# Side-chain swaps in a nanobody against CheX

The target was the chemotaxis protein CheX from Paenibacillaceae.

Target sequence: MTDLVHPFFKATQEVFRLMLDLDIQKAAPEQVAELQNKALYVSIGIIGDLEGKIDYCFPESMTLEIVRILSGMEMSELDDFVTSAISEVVNIISGNAMTGLFENQVQCDIQTPHIQIAEANAEWGQSGNFLSLETSIGPLLVDIQLTNKAA

Starting nanobody, numbered sequentially along its chain: QVQLVETGGGLVQPGGSLRLSCTASGYTFGYTVSNWVRQAPGKGLEWLSGIIEGITVPYYVDSVKGRFTISRDNAKNTLYLQMNSLQPDDTAVYFCARKIFNLPYGTKSEYWGQGTQVTVSS

Computed backbone of the complex, before any changes:
């Protein structure tokens, strides 16, 4: 069984450390906090040896702080610039995760991300391998919904 | 090694326009974030605008939105700042900065130009 969680954890860790100067740690599944606030959801389709999608949930405050770190500018709303910046962060994380999969002989490619702003505590995060991450600026949730391509 | 060179500064009357250029020379490899930053006399640095690689929507600080436009010519490895409706408060040294992230090697570099003076005065 291909370990799908580790490549995404490693990719997220590398991007956060390098681009944001932030450490991240895995959270135990029982420590996953309910999200009660608005969040930015970014969904990215995966094709190739594995098929499906990856869903990323960035709480609103974390989203604004990520963009502040990247741009050097204070952000107060989830506008087009903020949503585009987070979409690009997701592209970078997902692309690095694909490189990690390729090093283990699993070839996949990413599709264009889809972005939605919604209430955080909906039925999100119930449908796949779930990665909960702790950071000093908030939690990041990743729902890995990938399966092997049928023979 | 990357070197950034700003040009296009000078003296302009209030209401006037200037276009700044920042040309990079040398090797650039990795993911880039490029910014225009200014420092008015006796003040700290103010990040004005930027372009994140892969994003078509640039960002601007509120004080310059609608007046300044950032753009990039990848073929010439040049970043531009079009400044319109200039006012005395815009008098500053203007710098370009570039952060380069090389994710495969886990390295980060930050480069600054020497700056170009913009003076807005009657």
């Amino acid at each position: 069984m291909t370990d799908l969680v580790h490549p995404f954890f490693k990719a997220t860790q590398e991007v956060f450390r390098l681009m944001l100067d932030l450490d991240i740690q895995k959270a135990a599944p029982e420590q996953v906090a309910e999200l009660q606030n608005k969040a930015l959801y970014v969904s990215i389709g995966i094709i190739g040896d594995l098929e499906g999608k990856i869903d990323y949930c960035f709480p609103e405050s974390m989203t604004l702080e990520i963009v502040r770190i990247l741009s050097g500018m204070e952000m107060s709303e989830l506008d087009d610039f903020v949503t585009s910046a987070i979409s690009e962060v997701v592209n970078i994380i997902s692309g690095n995760a694909m490189t990690g999969l390729f090093e283990n002989q699993v070839q996949c490619d990413i599709q264009t991300p889809h972005i939605q702003i919604a209430e955080a505590n909906a039925e999100w995060g119930q449908s796949g391998n779930f990665l909960s991450l702790e950071t000093s600026i908030g939690p990041l949730l990743v729902d890995i919904q990938l399966t092997n391509k049928a023979a | 090694q990357v070197q950034l060179v700003e040009t296009g500064g000078g003296l302009v009357q209030p209401g006037g326009s200037l276009r700044l250029s920042c040309t990079a020379s040398g090797y650039t490899f990795g993911y880039t974030v490029s910014n225009w930053v200014r420092q008015a006399p006796g003040k700290g640095l103010e990040w004005l605008s930027g372009i994140i690689e892969g994003i078509t929507v640039p960002y601007y600080v509120d004080s310059v939105k609608g007046r300044f436009t950032i753009s990039r010519d990848n073929a010439k490895n040049t970043l531009y700042l079009q400044m319109n409706s200039l006012q005395p408060d815009d008098t500053a040294v203007y710098f370009c900065a570039r952060k380069i992230f090389n994710l495969p090697y886990g390295t980060k570099s930050e480069y600054w130009g020497q700056g170009t003076q913009v003076t807005v005065s009657s």

All structures and effects on binding described here were predicted by computation, not measured.

## Candidate 1: F101W and L103Q

Swapping F101W and L103Q into the nanobody's CDR3 was predicted to impair binding severely. F101 had rested against target L18 and M19, and L103 against target V15, L18 and I92. The candidate could not be placed reliably. Extra bulk or polarity may have suited this hydrophobic patch poorly, and the starting sequence remained the best design so far.

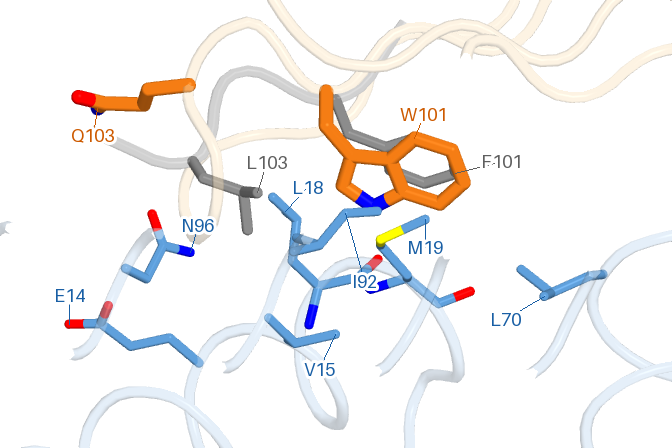
F101W and L103Q overlaid on the earlier pose near target V15, L18, M19 and I92, with old side chains gray, new ones orange and target residues blue. These views use one predicted model apiece and draw its polar contacts as dashes; the discussion ignores those that don't recur across predictions.

## Candidate 2: Y59H and F101L

For Y59H with F101L, the predicted effect was strongly negative. In CDR2, Y59 had hydrogen-bonded to the backbone of target S71 and lain against S71, M73 and F81. The F101L swap removed an aromatic ring from beside target L18 and M19. No dependable pose emerged, and neither swap could be blamed individually.

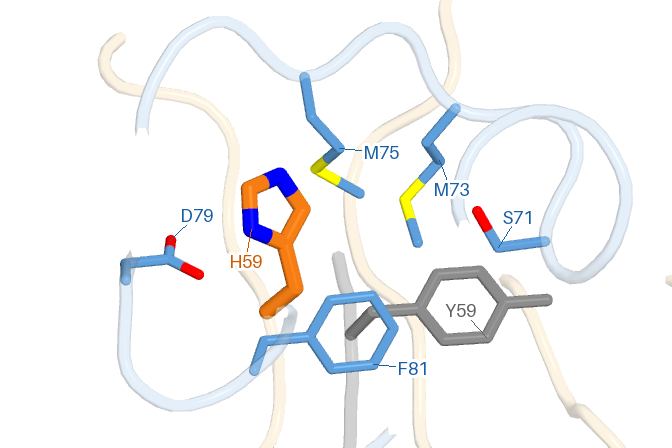
Y59H near target S71, M73, M75 and F81.

## Candidate 3: V57Q

The CDR2 swap V57Q was predicted to leave binding essentially unchanged. Valine had packed against target D80 and F81, whereas glutamine only grazed them, suggesting that this packing contributed little. The swap was not kept.

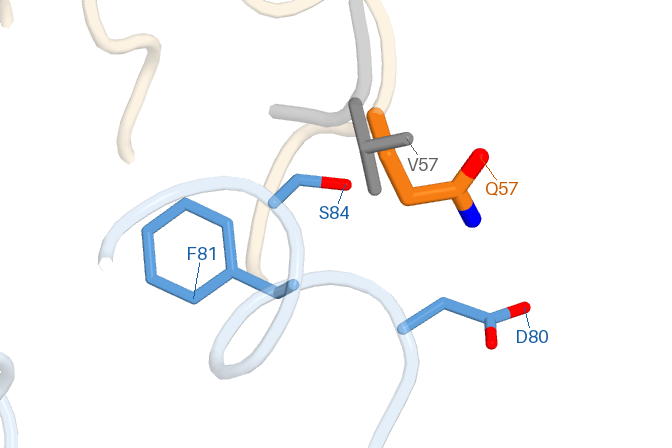
V57Q near target D80, F81 and S84.

## Candidate 4: Y31N

Y31N, in CDR1, was predicted to diminish binding. Tyrosine had leaned on E88 and I92 in a target helix. The smaller asparagine probably could not cover the same surface, although its placement was uncertain. Y31 stayed.

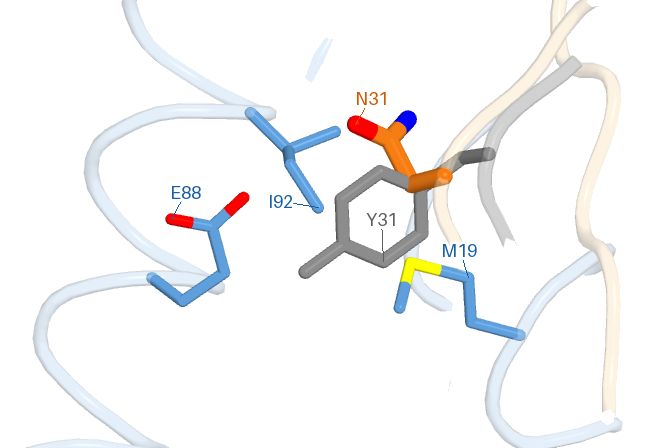
Y31N near target M19, E88 and I92.

## Candidate 5: I55V

I55V, in CDR2, was predicted to boost binding greatly. Isoleucine had contacted the target's helical S84, A85 and E88; valine, one carbon smaller, lay against F81 and S84. Elsewhere, nanobody L103 gained contact with target M19. The shorter side chain may have let the nanobody settle more comfortably against the helix. This became the best design so far.

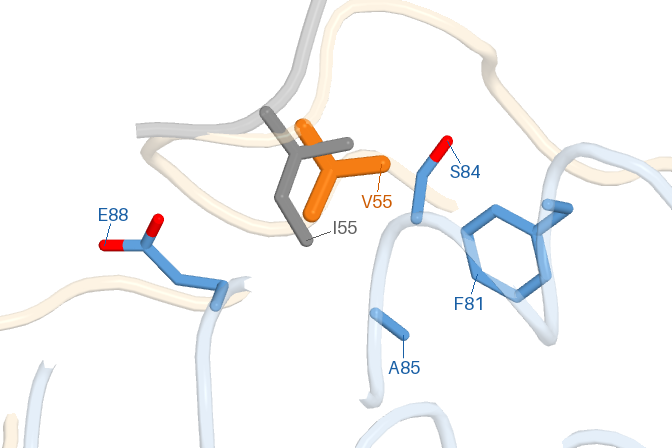
I55V near target F81, S84, A85 and E88.

## Candidate 6: N35H and N102Y

Adding N35H and N102Y to the V55 design had a negative predicted effect. In CDR1, N35 had hydrogen-bonded to the backbone of target S71, but histidine merely packed there. CDR3 position 102 skimmed target L18 with either side chain. Nanobody K108 gained a hydrogen bond to the target's L18 backbone, while nanobody L103 lost target V15. The missing S71 bond was a plausible but unisolated cause, and both swaps were dropped.

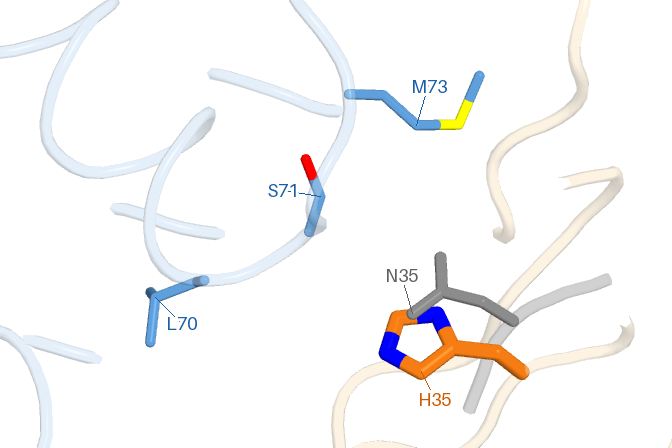
N35H near target L70, S71 and M73.

## Candidate 7: Y59H and F101Y

Together, Y59H and F101Y were predicted to improve binding. In the V55 design, Y59 had contacted target M73, M75 and F81 and hydrogen-bonded to the E74 backbone. Histidine preserved the packing without the bond. Y101 kept an aromatic ring against target L18 and M19, and nanobody K108 picked up contact with L18.

Both swaps entered the best design so far. Since candidate 2 had also carried H59, its result may have reflected L101 or the different background, which still contained I55.

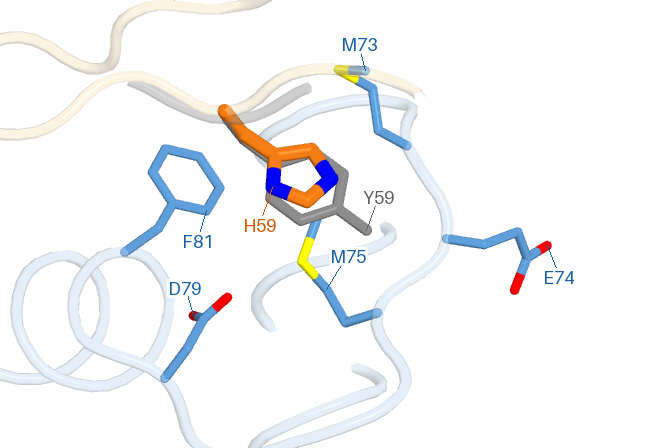
Y59H near target M73, E74, M75 and F81.

## Candidate 8: E53K and G54N

The CDR2 pair E53K and G54N was predicted to diminish binding sharply. Position 53 made only glancing contact with target E88, whichever charge it carried. N54 packed against E88 and hydrogen-bonded to it, where glycine had scarcely reached. These added contacts did not explain the loss; the loop may have needed glycine's backbone freedom. Neither swap was retained.

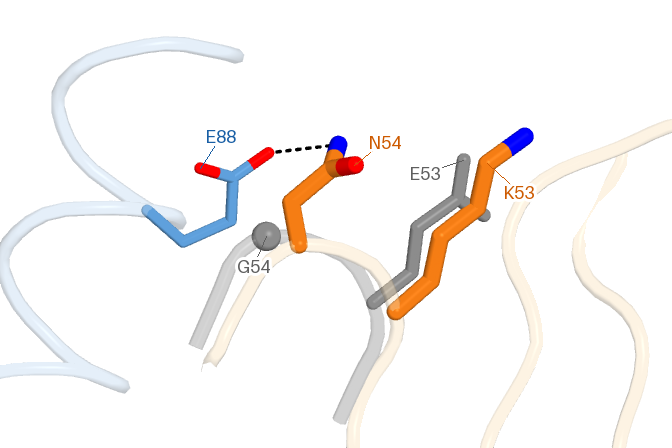
E53K and G54N near target E88.

## Candidate 9: H59Y

On its own, H59Y was predicted to impair binding. Tyrosine maintained contact with target M73 and F81 but lost M75. The compact histidine ring perhaps fitted better beside this methionine-bearing loop, and it stayed in the design.

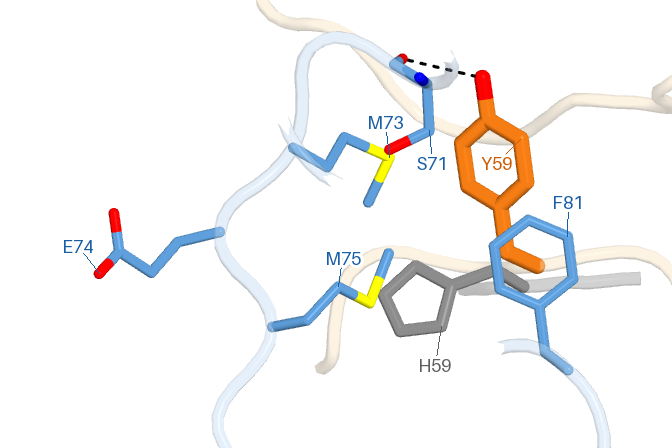
H59Y near target M73, M75 and F81.

## Candidate 10: V33R

The predicted effect of V33R in CDR1 was strongly negative. Valine had only brushed target L70 and S71. Arginine packed against L70 and hydrogen-bonded to its backbone, while nanobody K108 gained a bond to the target's L18 backbone. Accommodating a long, charged side chain beside a leucine may have cost more than these bonds returned. V33 was kept.

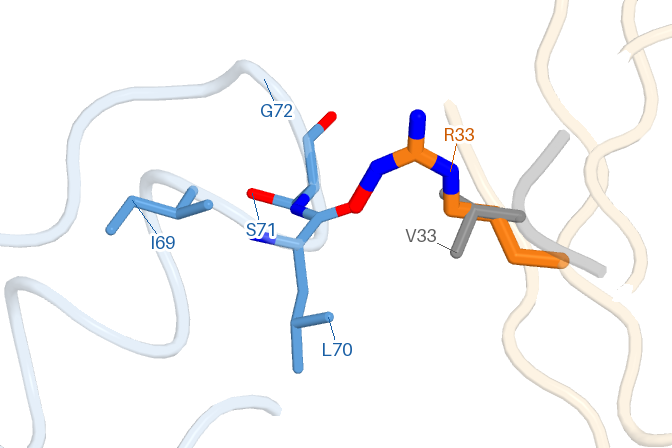
V33R near target I69, L70, S71 and G72.

## Candidate 11: G54Q

G54Q was predicted to impair binding substantially. Glutamine made fuller contact with target E88 than glycine had, and nanobody I52 gained target A85, but nanobody L103 lost target V15. As in candidate 8, a side chain here may have altered CDR2's shape and the seating of the nanobody. Glycine remained.

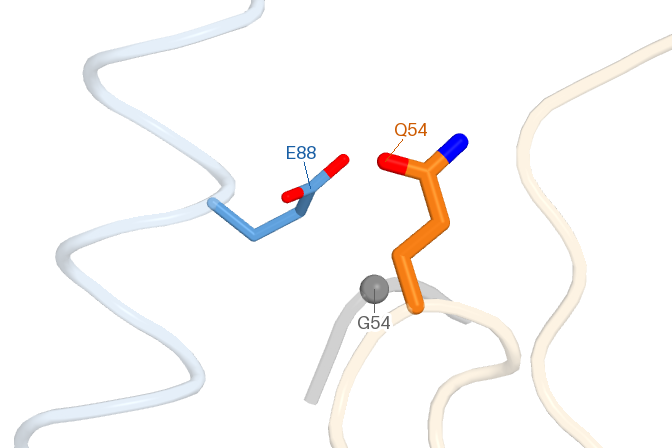
G54Q near target E88.

## Candidate 12: Y105E

Y105E, in CDR3, was predicted to improve binding. Neither side chain touched the target consistently, so the contacts offered no explanation. An indirect effect on charge or loop conformation was possible. E105 joined V55, H59 and Y101 in the best design so far.

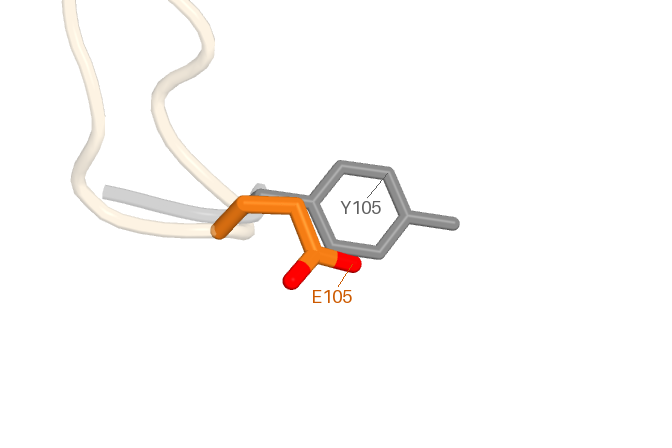
Y105E, with no target residue close enough to be drawn.

## Candidate 13: N102V and K108Y

Combining N102V and K108Y in CDR3 had a large negative predicted effect. N102 had hardly touched target L18, whereas K108 had packed against it and formed a salt bridge with target D21. Tyrosine could not supply that positive charge, a plausible cause, but the swaps were not separated and no reliable pose was found. Both were discarded.

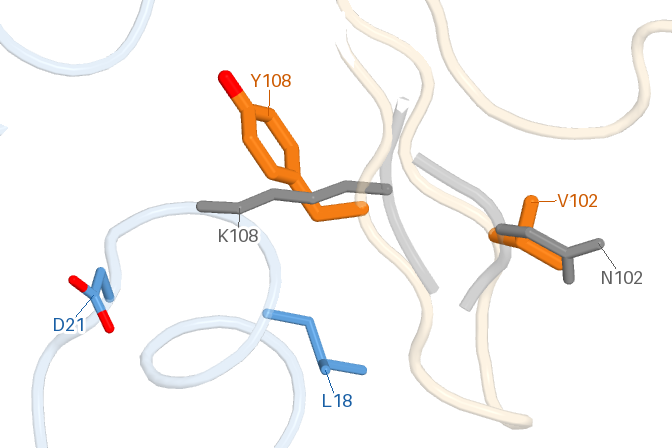
N102V and K108Y near target L18 and D21.

## Candidate 14: H59Y and Y101F

H59Y with Y101F was predicted to diminish binding. Both positions kept their packing partners, and Y59 added a hydrogen bond to the target's E74 backbone. Framework W47 gained target M73, but nanobody V33 and I52 both lost target L70, which may have outweighed the gains. The result agreed with candidate 9 without establishing a separate benefit for Y101. The design kept H59 and Y101.

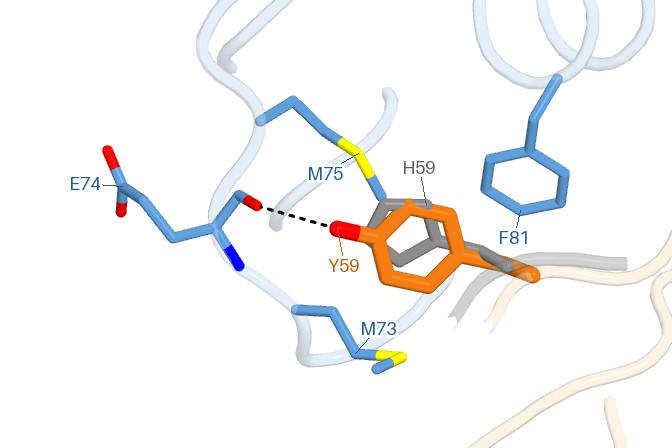
H59Y near target M73, E74, M75 and F81.

## Candidate 15: L103T

For L103T alone, the predicted effect was strongly negative. Leucine had reached target V15 and L18, while the shorter, more polar threonine made no lasting contact. Nanobody I52, V55 and Y101 also lost target L70, F81 and L18, respectively, although nanobody W47 gained target M73 and N102 gained target L18. Leucine appeared to anchor the wider interface and was retained.

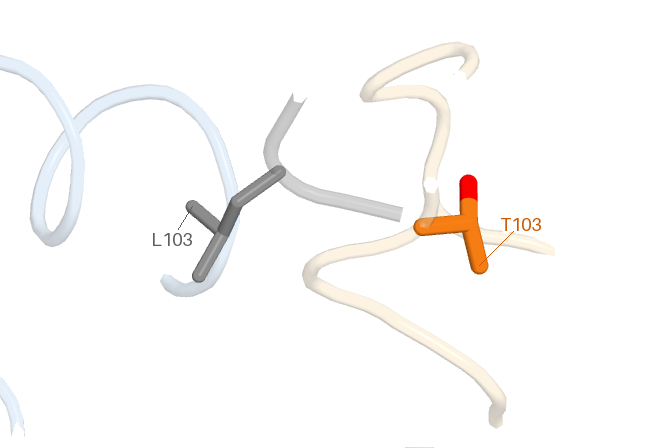
L103T, with the old binder overlaid on the new pose and no target residue close enough to be drawn.

## Candidate 16: V55Y and L103V

V55Y and L103V together were predicted to impair binding greatly. V55 had contacted target F81, S84 and E88 in the best design so far; tyrosine lost F81. V103 kept target V15 and L18 and added M19, I92 and N96, yet nanobody V33 and I52 lost target L70. Enlarging one side chain while shortening the other may have tilted the nanobody. Neither swap was carried forward.

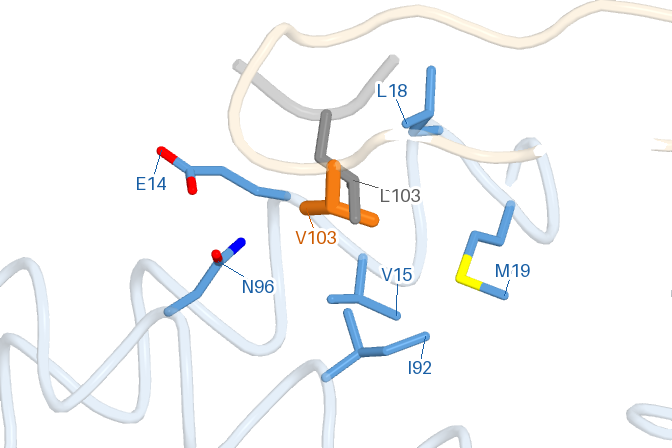
L103V near target V15, L18, M19, I92 and N96.

## Candidate 17: I52L and L103Q

Pairing I52L with L103Q was predicted to diminish binding severely. In CDR2, I52 had rested against target L70 and F81, while L103 had met target V15 and L18. The new contacts could not be assigned with confidence. Candidates 1 and 15 suggested that a polar residue at 103 was unfavorable, but the effect of I52L remained unknown. The pair was rejected.

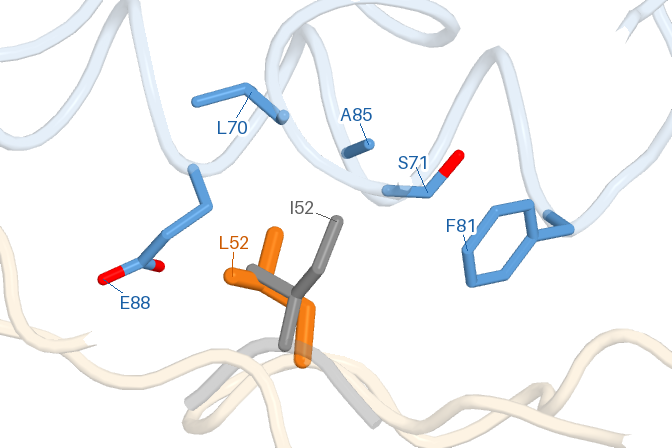
I52L near target L70, F81 and A85.

## The final design

Candidate 12 was the best overall. It carried I55V, Y59H, F101Y and Y105E, which together were predicted to improve binding greatly over the start.

Final sequence: QVQLVETGGGLVQPGGSLRLSCTASGYTFGYTVSNWVRQAPGKGLEWLSGIIEGVTVPHYVDSVKGRFTISRDNAKNTLYLQMNSLQPDDTAVYFCARKIYNLPEGTKSEYWGQGTQVTVSS

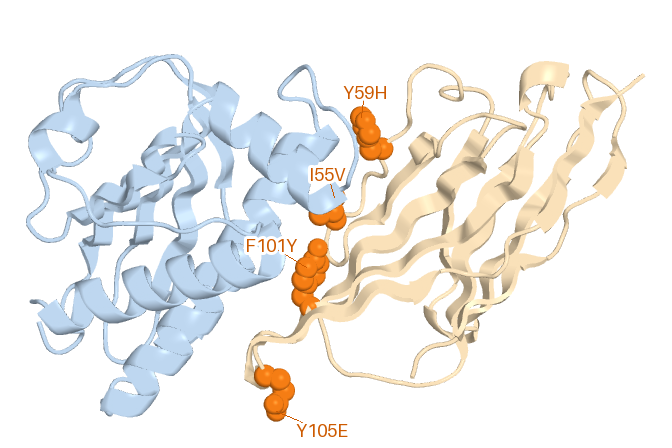
The final complex, with the target pale blue, the binder pale orange and side chains that differ from the start as orange spheres.

## What CheX wanted from a binder

The predictions favored hydrophobic coverage of target V15, L18 and M19 by CDR3, with leucine at 103 and tyrosine or phenylalanine at 101. Alongside them, nanobody K108 supplied a positive charge for target D21. In CDR1, they favored aromatic Y31 against target M19, E88 and I92, small V33 beside target L70, and N35 bonded to the target's S71 backbone.

CDR2 gathered around target F81, with I52 also reaching target L70, a compact valine preferred at 55, and histidine preferred at 59 beside target M73 and M75. Position 57 tolerated glutamine, and glutamate was favored at CDR3 position 105 without steady contact.

The predictions argued against shortening L103 or making it polar, replacing G54 with a larger residue, shrinking Y31 and placing arginine at 33. Paired swaps also cast doubt on replacing N35 or K108. Extra contacts and hydrogen bonds were poor guides by themselves, since several candidates gained them while predicted binding fell.